# Substitutions in a minibinder against a DUF4375 domain-containing protein

Target sequence: MSEIIDFYTRIKYKKDNMIKEDDILDDLDIYDAILELEYDTIVYYDEKLLTLQGRANWSYARTFSPSQERNELQEVAKNKGIDNLYYIFCSYSLSMGIVYGIINFDINNNAIYEKILKKENYEEVLEKLVPRLVKKFQVLNEEEEEYTDDGKDLDDVVEEMNDKISKYCYQEFIKFINETKLEELDFNC

Starting minibinder: MSPKFPDYDDFSELMDLLDELHHSDDEEAQVKKVEKALKRIGKKYGVKFILVKRKRGRYLIVQQ

All structures and binding outcomes here are computed predictions, untested by experiment.

## Pro6→His and Lys55→Glu

With Pro6→His and Lys55→Glu in the binder, the modelled interaction gets stronger, and this mutant becomes the baseline. Pro6's backbone hydrogen bond to target Tyr170 gives way to glancing histidine contacts with Tyr170, Ile174 and Asn178. Glu55 sits unfavorably near the target's acidic Asp32 and Glu72. Neither change explains the gain, though binder Pro3 now reaches target Tyr8, Ile174 and Ile177.

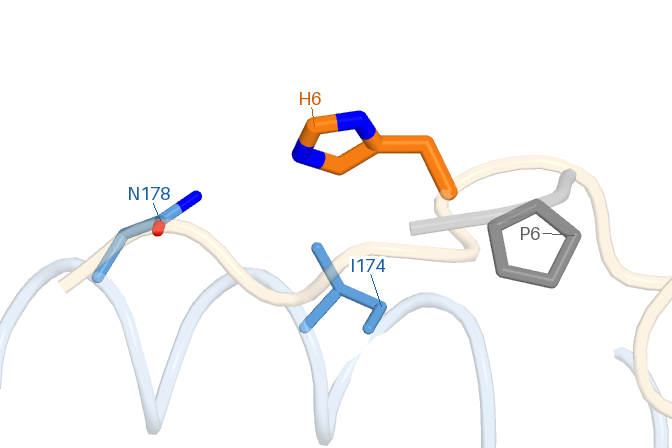
Pro6→His near target Ile174 and Asn178, with the old binder overlaid on the new pose (old side chain gray, new orange, target blue). Only one of the repeated predictions is pictured each time, with dashes for its possible hydrogen bonds; some don't hold up in repeat predictions, and the text doesn't count them.

## Tyr8→Trp, Leu18→Tyr and Glu55→Ile

Predicted affinity decreases sharply, and the mutant cannot be placed reliably. In the baseline, the binder's first helix rests Tyr8 against target Ser166, Lys167 and Tyr170, and Leu18 against Asp40. Larger rings may crowd these sites, but no substitution is isolated.

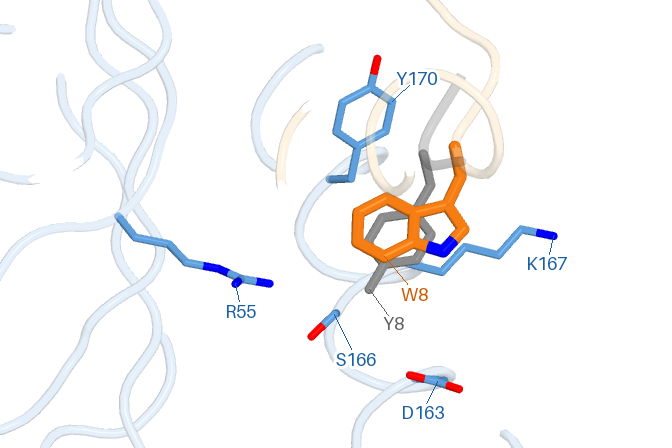
Tyr8→Trp with target Arg55, Asp163, Ser166, Lys167 and Tyr170.

## Phe11→Val and Gln64→Leu

This pair leaves predicted affinity essentially unchanged, so the baseline stands. Valine keeps the helical phenylalanine's contact with target Tyr170 but loses Gly54 and Arg55, while terminal Leu64 merely brushes target Ile24. New hydrogen bonds from the binder's N-terminal loop may compensate.

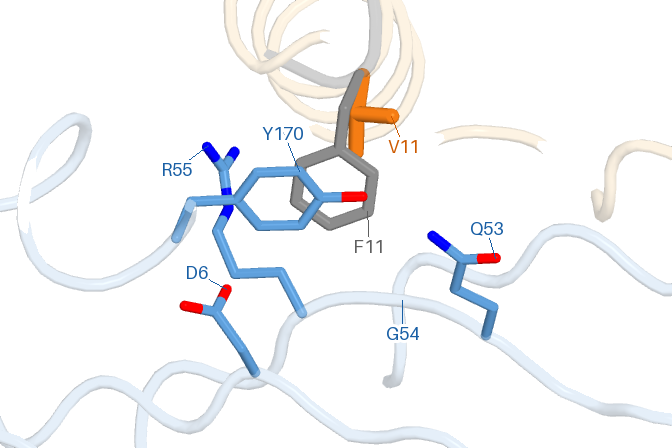
Phe11→Val near target Gly54, Arg55 and Tyr170.

## Tyr8→Phe, Met15→Tyr and Tyr59→Lys

The mutant is a much poorer predicted binder, with no dependable pose. Binder Tyr59 only grazed target Tyr31, whereas Met15 nestled among target Asp40, Ile42, Gly54 and Arg55. A rigid ring may fit there less well than flexible methionine, though the other substitutions could contribute.

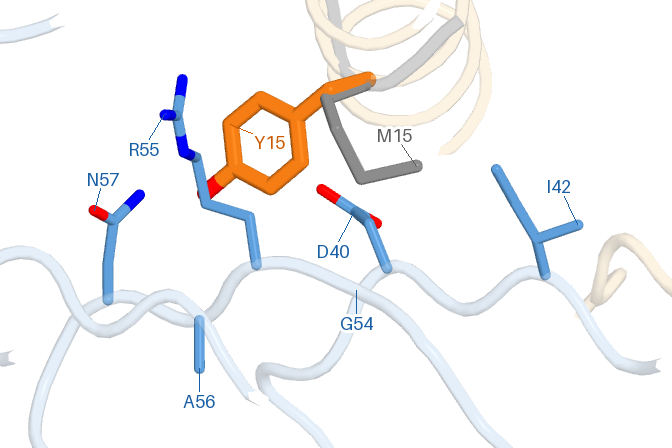
Met15→Tyr, overlaid on the baseline pose, near target Asp40, Ile42, Gly54 and Arg55.

## Leu18→Tyr and Glu55→Asp

The modelled interaction gets far weaker, and the binder's placement becomes uncertain. Aspartate retains the negative charge that faced target Asp32 and Glu72. Both mutants carrying Tyr18 have fared badly, suggesting limited room beside target Asp40 without proving it.

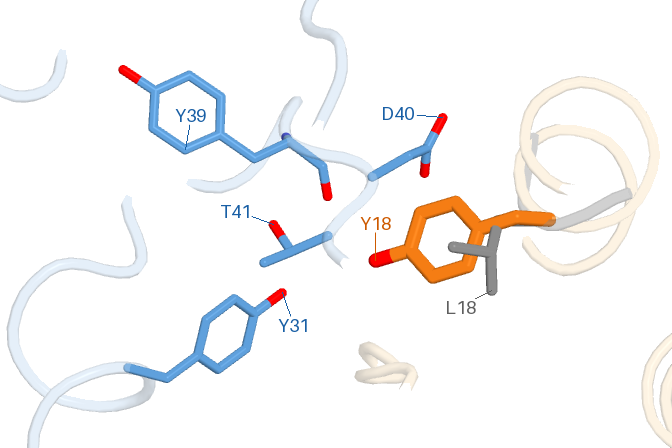
Leu18→Tyr, overlaid on the baseline pose, near target Tyr39, Asp40 and Thr41.

## Tyr8→Lys, Phe11→Leu and Glu55→Arg

Predicted affinity decreases steeply, leaving no trustworthy pose. The binder loses both helical rings that lay against target Tyr170, and Lys8 may be repelled by target Lys167. These costs could outweigh any benefit of arginine near the target's acids.

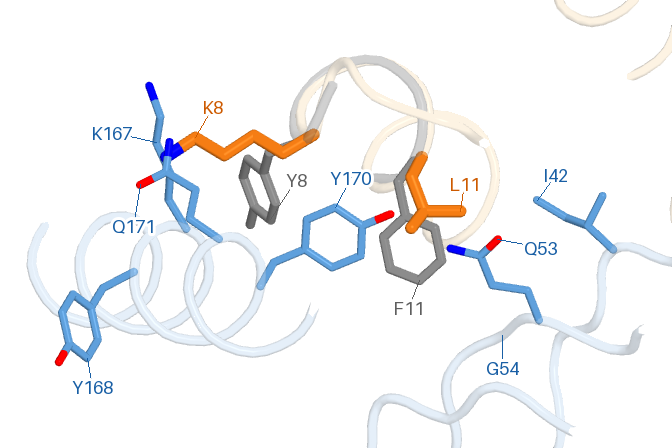
Phe11→Leu and Tyr8→Lys, overlaid on the baseline pose, near target Gly54, Lys167 and Tyr170.

## Lys4→Pro, Glu55→Arg and Ile61→Glu

Together these make a poorer predicted binder, whose pose shifts. Binder Arg55 gains a salt bridge to target Glu72, but Pro4 trades lysine's contacts with target Tyr44 for packing on Tyr170. Glu61 loses isoleucine's packing on target Ile42 and its backbone hydrogen bonds with Thr41 and Val43. This broken strand pairing is a plausible cause.

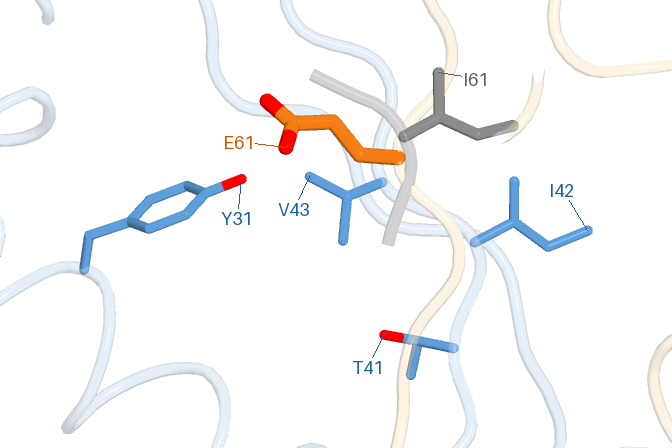
Ile61→Glu with target Tyr31, Thr41, Ile42 and Val43.

## Phe11→His, Met15→Phe and Leu18→Thr

The modelled interaction gets much weaker as the binder moves. Its His11 hydrogen-bonds to target Tyr45 and Gln53, Phe15 lies against Thr41, Val43 and Gln53, and Thr18 skims Val43. The new contacts apparently cannot replace the helix's original seat on target Asp40, Ile42, Gly54 and Arg55.

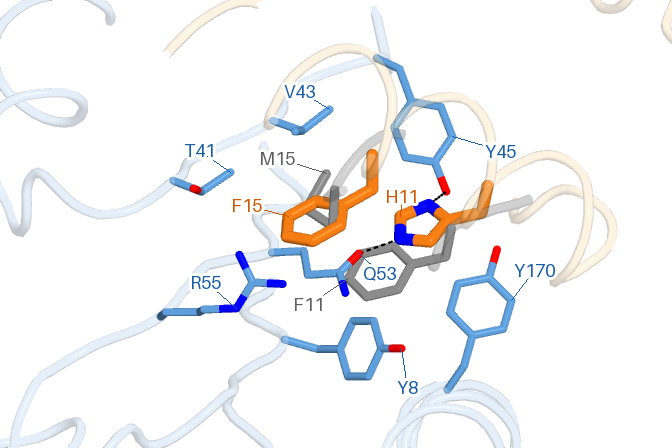
Phe11→His and Met15→Phe near target Thr41, Val43, Tyr45, Gln53 and Tyr170.

## Pro3→Ile and Arg58→Lys

The mutant is about as good a predicted binder as the baseline, which is retained. Binder Ile3 keeps target Tyr8 but loses Ile174 and Ile177. Lys58 only grazes target Glu38, giving up arginine's salt bridge to Asp40 and hydrogen bond to the Tyr39 backbone. The contacts do not explain why this costs so little.

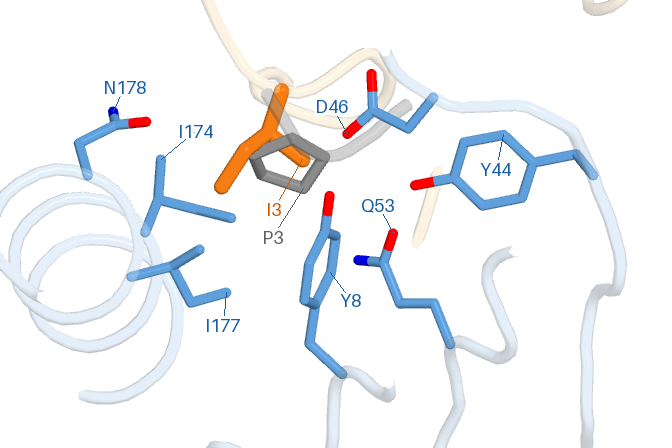
Pro3→Ile near target Tyr8, Ile174 and Ile177.

## Asp7→Glu and Arg58→Leu

A large decrease in predicted affinity follows, and no credible pose emerges. Binder Asp7 hardly touched target Tyr170, making position 58 the likelier cause. Since the lysine mutant held up without the salt bridge, positive charge near target Glu38 and Asp40 may matter more than that particular bond.

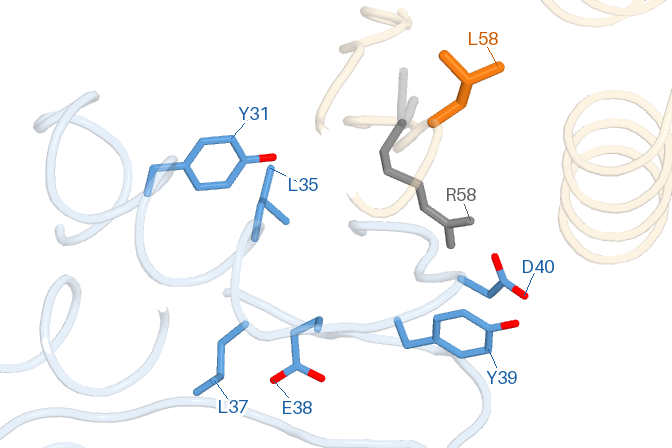
Arg58→Leu near target Glu38, Tyr39 and Asp40.

## Met15→Ala

Met15→Ala alone makes the modelled interaction far weaker. Alanine makes no lasting contact where methionine packed against target Asp40, Ile42, Gly54 and Arg55, and binder His22 loses its hydrogen bond to Asp40. The long, pliable side chain probably anchors the helix.

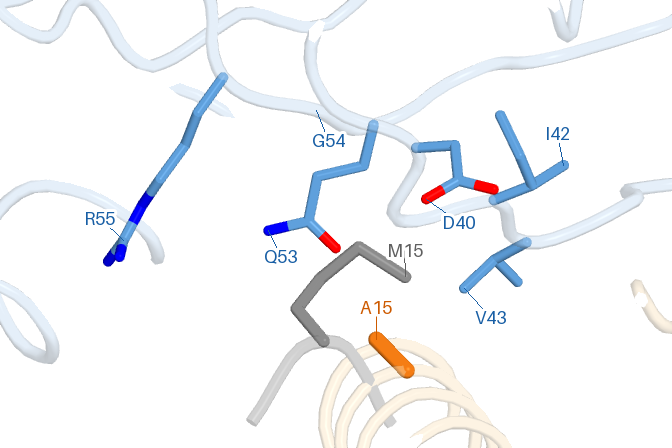
Met15→Ala near target Asp40, Ile42, Gly54 and Arg55.

## Val62→Met

Predicted affinity decreases with Val62→Met. Methionine adds target Leu25 to valine's contacts with Ile24 and Leu28, but binder Arg54 and Arg58 lose packing on target Tyr31 and Leu35, respectively. Compact, β-branched valine may suit this strand better.

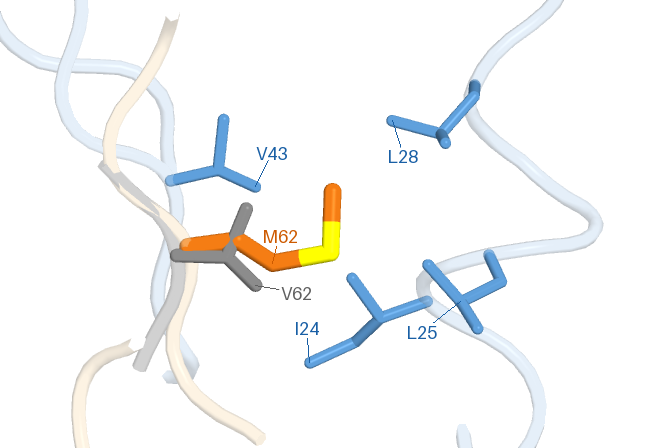
Val62→Met with target Ile24, Leu25, Leu28 and Val43.

## Leu60→Trp

Leu60→Trp yields a poorer predicted binder. Tryptophan touches the same target residues as leucine, Leu28, Tyr31 and Val43, while binder Arg54 loses Tyr31 and gains a salt bridge to Asp29. The bulky ring may hinder close approach of the binder's second strand.

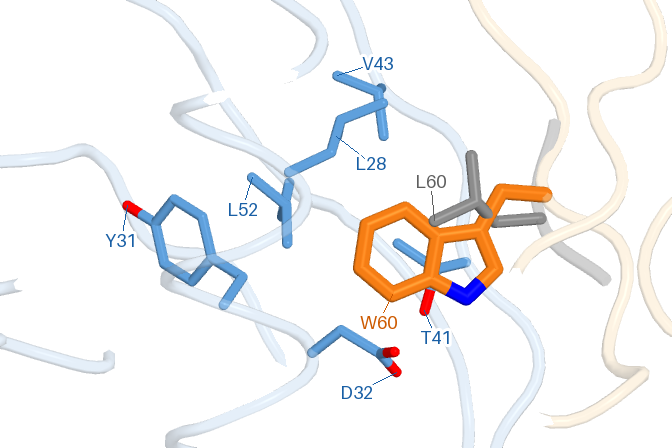
Leu60→Trp near target Leu28, Tyr31 and Val43.

## Leu60→Val

With Leu60→Val, predicted affinity increases, establishing a new baseline. Valine packs against target Tyr31 and Thr41, and binder Val52 takes up contact with target Leu28. Given the tryptophan result, this site seems to prefer a small hydrophobic side chain, and valine's tendency to form strands may help.

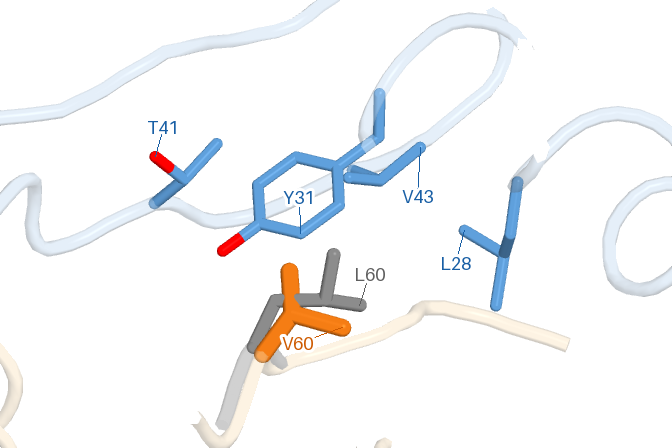
Leu60→Val with target Leu28, Tyr31, Thr41 and Val43.

## Phe5→Ala, Glu55→Lys and Gln64→Val

The modelled interaction gets stronger, and all three substitutions enter the baseline. The binder's Glu55 had no steady contact by this stage, whereas restored lysine packs on target Asp32 and forms a salt bridge with Glu72. Ala5 gives up target Ile42 and Tyr170, binder Pro3 settles onto Ile42 and Tyr44, and Val64 just brushes target Ile24. Complementary charge may help, but cannot be credited alone, since the earlier reverse substitution also accompanied a gain.

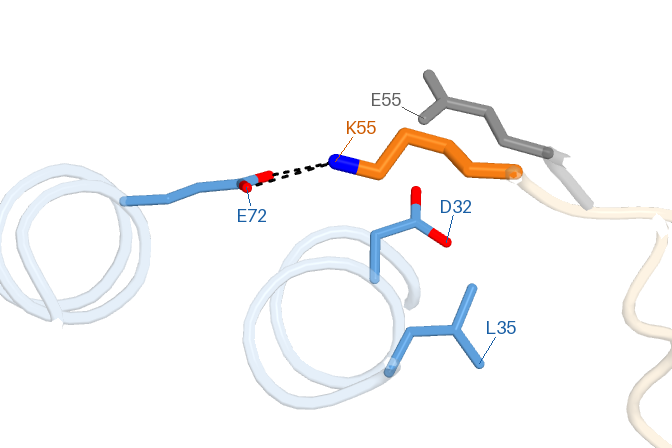
Glu55→Lys with target Asp32, Leu35 and Glu72.

## Phe11→Leu, Arg58→His and Tyr59→Lys

This combination is a far poorer predicted binder and has no reliable pose. It removes the ring lying on target Gly54, Arg55 and Tyr170, and puts shorter, mostly neutral histidine where arginine paired with Asp40. Loss of charge would fit the leucine result at binder position 58, but Leu11 and Lys59 also each appeared in earlier mutants that fared badly.

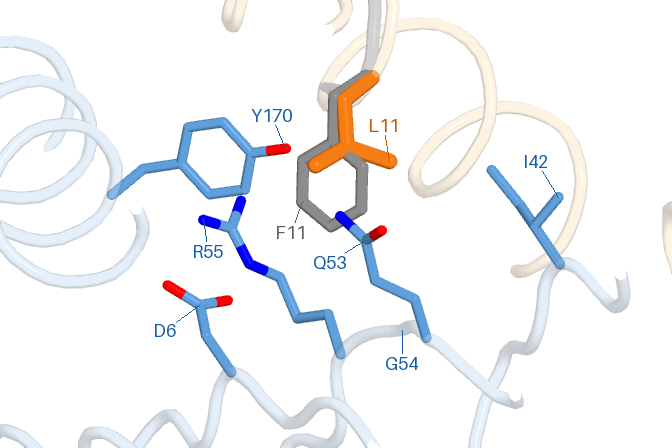
Phe11→Leu, overlaid on the baseline pose, near target Gly54, Arg55 and Tyr170.

## The resulting design

The best design carries Phe5→Ala, Pro6→His, Leu60→Val and Gln64→Val, with Lys55 restored. It is a far better predicted binder than the starting design, and its interface is modelled with confidence.

Final sequence: MSPKAHDYDDFSELMDLLDELHHSDDEEAQVKKVEKALKRIGKKYGVKFILVKRKRGRYVIVQV

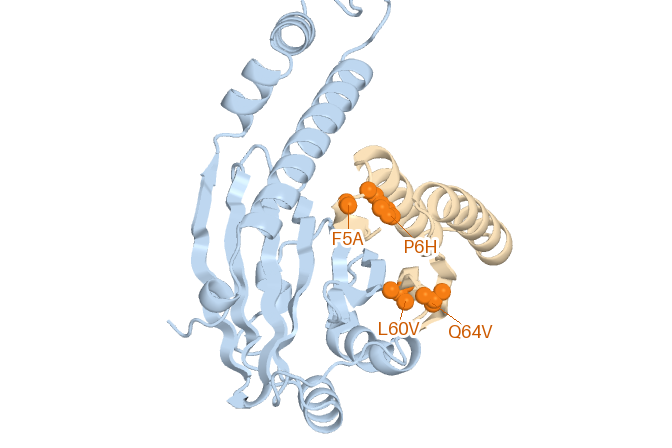
The final complex, with the target pale blue, the binder pale orange and side chains that differ from the start as orange spheres.

## What the target wants from a binder

The predictions favor a binder strand paired with target Thr41 and Val43 through the backbones of Ile61 and Gln63. Its flanking hydrophobic residues should be compact: Val60 against target Tyr31 and Thr41, and Val62 against Ile24 and Leu28. Tryptophan at 60 and methionine at 62 each lower predicted affinity, and glutamate at 61 is suspect.

On the binder's helix, the clearest preference is for Met15 over alanine, covering target Asp40, Ile42, Gly54 and Arg55. Tyr8 and Phe11 against target Tyr170, and Leu18 against Asp40, are worth keeping, although none is tested alone and a Val11 mutant holds level. Every mutant introducing a ring at 15 or 18 fares badly, always alongside other substitutions.

Finally, the favored design meets the target's acids with basic side chains: Arg54 at Asp29 and Asp32, Lys55 at Glu72, and Arg58 at Asp40. The case for charge is mixed at 55 and firmer at 58, where lysine appears tolerable but leucine and histidine are best avoided.